User: The target is Protein UXT from Hydroidolina.

Target sequence: MSKNNDLNSKVLQYEDFLNSKLKSDLLEVHKQRDLVYKEMAEYLQLKKTIEIIQQQQKENINSHKQFELRTKIDLGCNFYCQALIPDTSFVYVSVGYGYFVQMTLEEAIIFINKKMKILTEKSDRFVKDSAKIKAHIRLVMEGLREIQNLNVEK

Starting minibinder: SRMLRAIQADPENQRLQRAVRRAHRRFERAKRRGASPRVIRRAQRALKRAVMRFARHLARFGKRRQPNATVTIRQIQNGDGGFTDVIIVQ

Structure prediction before any mutation:
């Protein structure tokens, strides 16, 4: 009688802890992880956009600039590849407090890659937190299974 | 490089960047003080308008060199509640 009431009370405590704390914490960590994944996806889409622009510029430069380079090489060895600035595209990126930093397309790709690395490290921490919560849930479930085995044997 | 220096030195570009900074400070202040959602949204819309005016100016500046210059704007919400604004002028 007293032992069965103690076991039933422990089951209720474990079920409450599992359902109200651990599962809720897991849900919150997954929500935070998914926000990071969304931010990463947005940066990847931006990177693809910039890469398309670079490819279009490379195609335009190749058809036009190779002709100009040949002409200037024919005129002399000391000429420069002046000044069709081959990349008229540029990027402004906000860095906080409303300040924008001017970037070439190549610098913007480097910026995005650095942001992606930081976001990957952040998502990895949420994955580790999720694994810790999942391990704790497994331990509580094993405890509940032990209690159920004691009850069945009776 | 020369286009980037010319844009940076342009007085209208400087005025528009100052307007963006003022709008950004007002938006951040409203968030820190816990202003109503209506006030925060109003400040955010004003910031977006300032960024759009700045982006349109960049496009007009680039159009003098390329008449078909286009502007792409991305706003990426950071995990800390801020934004990264990216303006591409091609």
């Amino acid at each position: 009688m007293s032992k069965n009431n103690d076991l039933n009370s422990k089951v209720l405590q474990y079920e409450d802890f599992l359902n109200s704390k651990l599962k809720s914490d897991l849900l919150e960590v997954h929500k935070q992880r998914d926000l990071v994944y969304k931010e990463m996806a947005e940066y990847l889409q931006l990177k693809k956009t910039i890469e398309i622009i670079q490819q279009q510029q490379k195609e335009n430069i190749n058809s036009h600039k190779q002709f100009e380079l040949r002409t200037k090489i024919d005129l002399g060895c000391n000429f420069y590849c002046q000044a069709l600035i081959p990349d008229t595209s540029f990027v402004y990126v906000s860095v906080g407090y409303g300040y924008f930093v001017q970037m070439t397309l190549e610098e913007a790709i480097i910026f995005i890659n650095k942001k992606m690395k930081i976001l990957t490290e952040k998502s990895d921490r949420f994955v580790k937190d999720s694994a810790k919560i999942k391990a704790h849930i497994r331990l509580v479930m094993e405890g509940l299974r032990e209690i159920q085995n004691l009850n069945v044997e009776k | 490089s020369r286009m980037l220096r010319a844009i940076q030195a342009d007085p209208e570009n400087q005025r528009l960047q100052r307007a963006v900074r003022r709008a950004h400070r007002r938006f951040e202040r409203a968030k820190r003080r816990g202003a109503s959602p209506r006030v925060i949204r109003r400040a955010q819309r004003a910031l977006k308008r300032a960024v759009m005016r700045f982006a349109r100016h960049l496009a007009r500046f680039g159009k003098r060199r390329q008449p078909n210059a286009t502007v792409t704007i991305r706003q990426i919400q950071n995990g800390d509640g801020g934004f990264t604004d990216v303006i591409i002028v091609q």

All structures and effects of sequence changes here are computed predictions, not measurements.

What does Q17R+V86I do to the binder?

Model: Binder Q17, in helix 2, grazes target Y92 and F100, while V86, in strand 2, rests on target L46 and V93. The variant ranks lower than the start. It has no reliable pose, and the effects of the two changes cannot be separated.

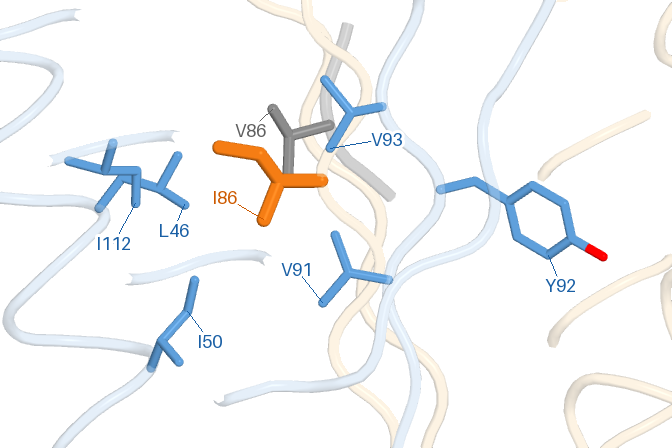
V86I overlaid on the earlier pose, with the old side chain gray, the new one orange and target residues, including L46 and V93, blue. Throughout, dashed lines are the polar contacts of just the one model drawn; the discussion ignores those that don't recur across predictions.

User: And H24L+F54W?

Model: Binder H24, in helix 2, touches target Y97 and G98, and F54, in helix 3, meets target Y92 and F100. Predicted binding is weaker, so the start stays. Placement is uncertain; lost histidine contacts or tryptophan's bulk could be responsible.

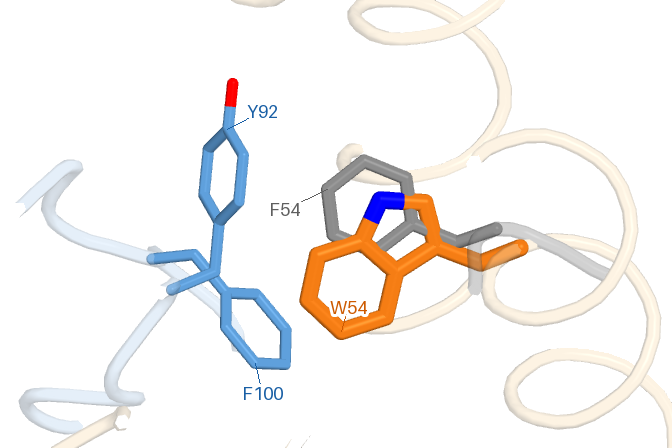
F54W overlaid on the earlier pose, beside target Y92 and F100.

User: What about G79S?

Model: G79, in a binder loop, only brushes target E39. This variant ranks higher and becomes the best design so far. The serine sits against target L35 and V36 and hydrogen-bonds to E39 and K122, with a backbone bond to E39 too. Elsewhere, binder V51 reaches target F100, and binder Q77 gains a backbone hydrogen bond to target E42. The added hydroxyl probably helps anchor the loop to these charged helices.

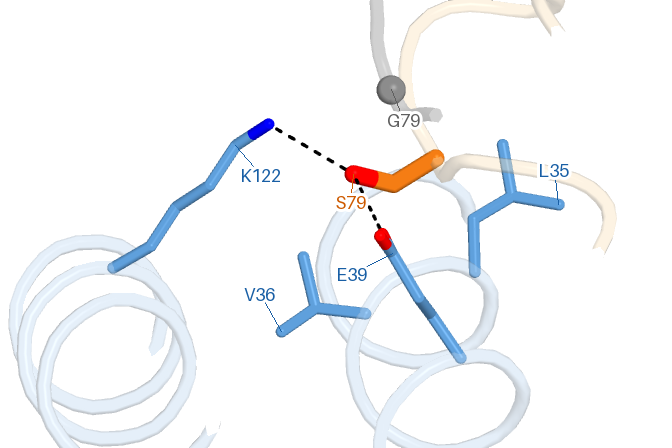
G79S with target L35, V36, E39 and K122.

User: Keeping G79S, how does V86W fare?

Model: Binder V86 lies against target L46 and V93. With tryptophan, predicted binding is much weaker, and no dependable pose emerges. The space may suit only a small hydrophobic side chain, which would also fit the earlier variant containing V86I.

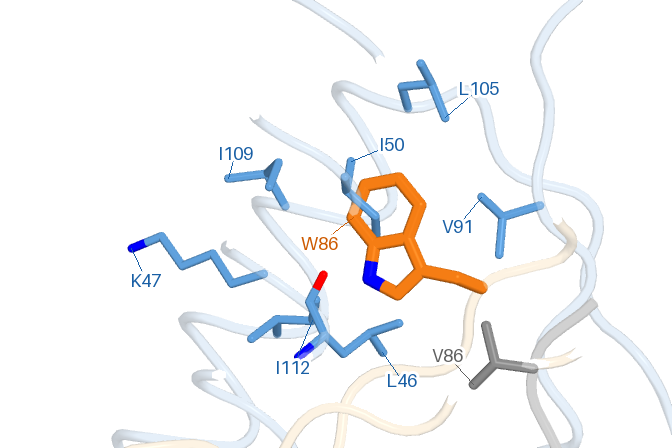
V86W overlaid on the earlier pose, near target L46, I50 and V91.

User: What happens with I76W?

Model: I76, in the binder's first strand, contacts target E42, Y43 and L46. The variant ranks far below the best design so far. Its contacts are unresolved, but the large indole may crowd the target helix.

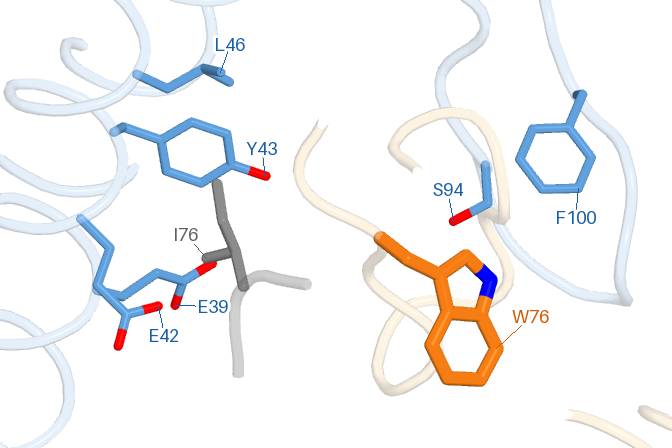
I76W overlaid on the earlier pose, near target E42, Y43 and L46.

User: And Q8V+I76V?

Model: Binder Q8, in helix 1, has no lasting target contact, while I76 leans on target E42, Y43 and L46. This pair ranks much worse, without a trustworthy pose. Valine might underfill a space that tryptophan overfills, though Q8V could also destabilize its helix.

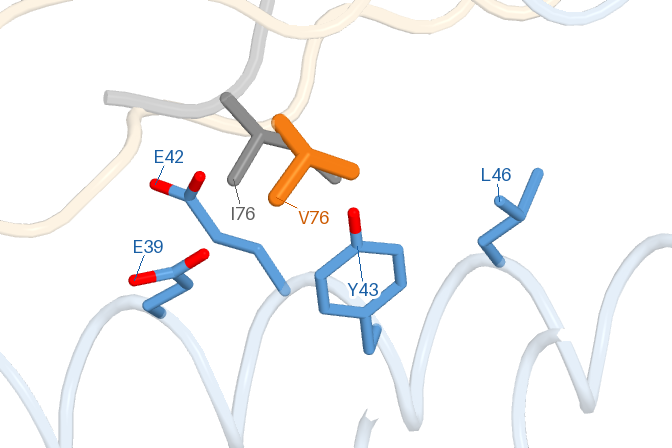
I76V with target E39, E42, Y43 and L46.

User: What does Q66R do?

Model: Binder loop residue Q66 touches target P86 and T88 and hydrogen-bonds to T88. Predicted binding is far weaker. The binder cannot be placed reliably, but the longer, charged arginine may fail to reproduce that bond.

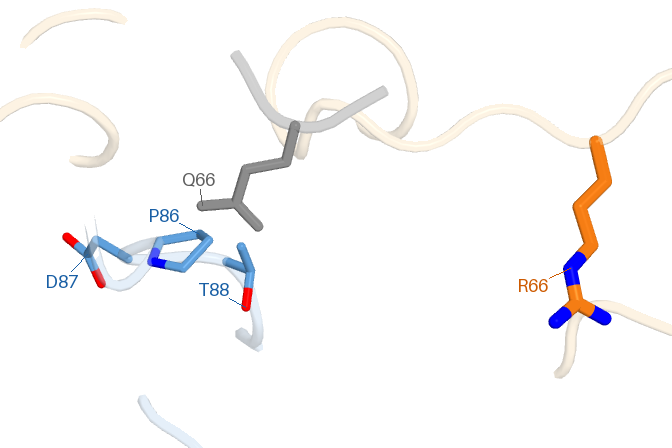
Q66R overlaid on the earlier pose, beside target P86, D87 and T88.

User: How about H24N?

Model: Binder H24 lies against target Y97 and G98. The variant ranks much lower, and its arrangement is uncertain. Both asparagine and the earlier leucine lack a ring, suggesting that histidine's flat face suits this target loop.

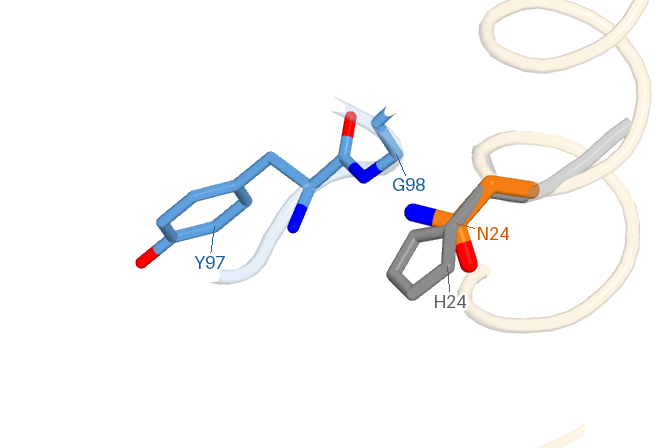
H24N overlaid on the earlier pose, beside target Y97 and G98.

User: And I87N?

Model: Binder I87, in strand 2, pairs its backbone with target Y92 and nestles against Y92 and F100. The change makes predicted binding much weaker, leaving no credible pose. A polar amide is probably a poor substitute for a hydrophobic side chain against these rings.

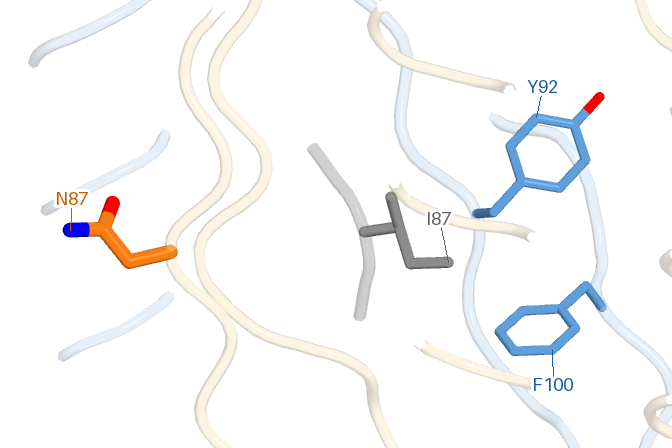
I87N overlaid on the earlier pose, with target Y92 and F100.

User: What about I88W?

Model: On the same binder strand, I88 touches target I53 and V91. This variant ranks far worse. New contacts cannot be assigned, but tryptophan may be too large where the target's helix and strand meet.

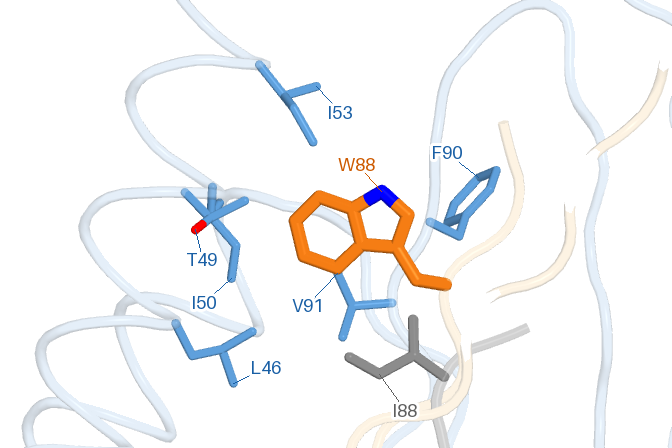
I88W near target I50, I53 and V91.

User: How does R21L fare?

Model: Binder R21, in helix 2, rests on target G98 and Y99. Leucine ranks lower, with no settled pose. It may lack the reach or polar tip that this site favors.

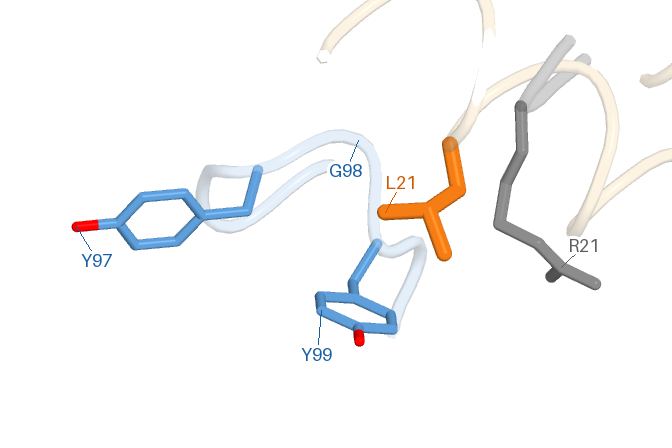
R21L with target Y97, G98 and Y99.

User: And R21K?

Model: This replaces the same arginine beside target G98 and Y99 while keeping its charge. Predicted binding is weaker than for the best design so far. Although the geometry is unclear, charge alone seems insufficient; arginine's flat, hydrogen-bonding end may matter.

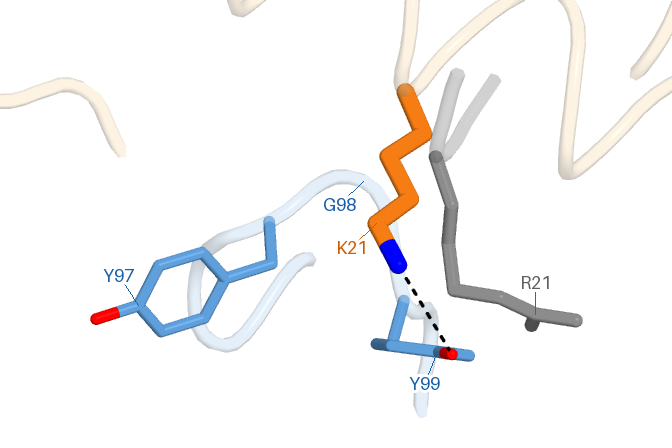
R21K with target Y97, G98 and Y99.

User: What happens with F83D?

Model: Binder F83, in strand 2, makes only glancing contact with target S94. The variant ranks worse and lacks a reliable pose. The contacts do not explain this, though aspartate is generally a poor strand former.

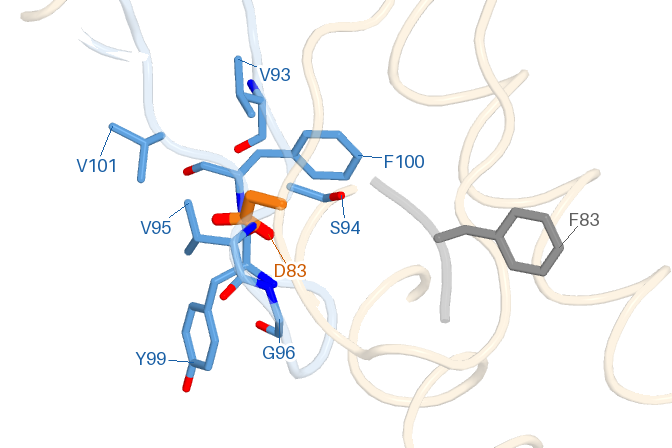
F83D overlaid on the earlier pose, near target S94, V95 and G96.

User: What does G62I do?

Model: G62, in the binder's third helix, has no consistent contact with the target. Predicted binding is much stronger, making this the best design so far. The isoleucine meets target Y92. Binder L4 and I7 now reach target F100, and binder Q17 hydrogen-bonds to the backbone of target G98. Meanwhile, binder R21, V51 and L58 lose their respective contacts with target G98, F100 and Y92. Isoleucine plausibly covers the tyrosine ring and steadies the helix better than flexible glycine.

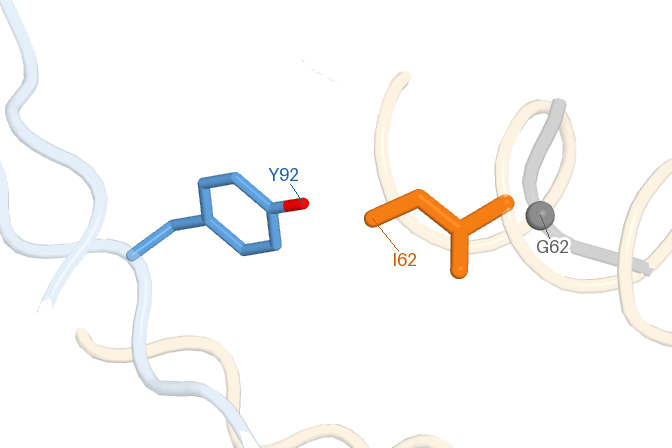
G62I beside target Y92, with the old binder overlaid on the new pose.

User: With G79S+G62I in place, what about F54Q+L58I?

Model: Both are in binder helix 3, where F54 touches target F100 and L58 now has no steady partner. The variant ranks higher, and both changes are kept. Q54 hydrogen-bonds to the backbone of target G98 and lies against G98 and F100, while I58 also reaches F100. Binder L4 shifts from target F100 to Y92; binder I87 gains contact with F100, and binder I7 loses it. A polar bond beside hydrophobic packing may explain the gain, but neither change can be credited alone.

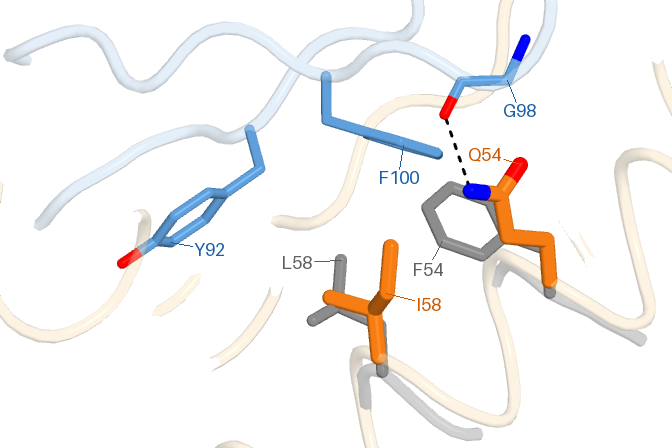
F54Q+L58I with target Y92, G98 and F100.

User: Which design ranks best overall?

Model: The one carrying F54Q+L58I+G62I+G79S. It ranks far above the start, and its interface is predicted with confidence.

Its sequence: SRMLRAIQADPENQRLQRAVRRAHRRFERAKRRGASPRVIRRAQRALKRAVMRQARHIARFIKRRQPNATVTIRQIQNSDGGFTDVIIVQ

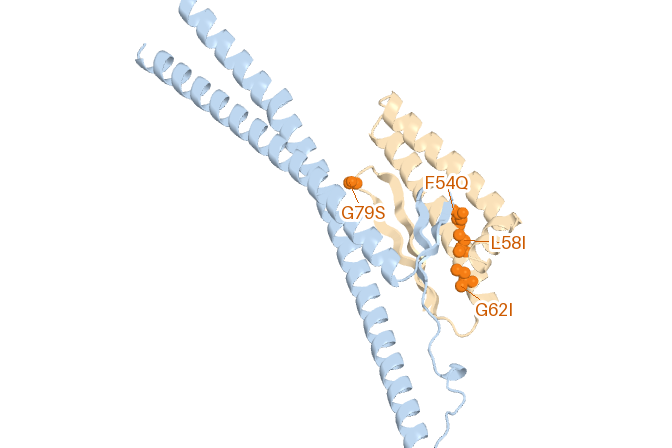
The whole final complex, with the target pale blue, the binder pale orange and the side chains changed from the start as orange spheres.

User: What does this target want from a binder?

Model: The predictions favor a strand that extends the target's sheet, with binder D85, I87 and V89 pairing backbones with target S94, Y92 and F90. Around it they favor branched hydrophobic side chains: binder V86 against target L46 and V93, binder I76 against target E42 and Y43, and binder L4, I58, I62 and I87 over the target's Y92 and F100 rings.

Polar groups are favored at the edges. Binder Q17, R21 and Q54 hydrogen-bond to the backbone of the target's Y97–G98 loop, and binder H24 sets its ring against Y97. Along the target's helices, the small hydroxyl-bearing binder S79 bonds to target E39 and K122, and binder R74 forms a salt bridge with target E42.

In the binder, the predictions disfavor tryptophan at 76, 86 or 88, asparagine at 24 or 87, arginine at 66 and, less sharply, aspartate at 83 and leucine or lysine at 21.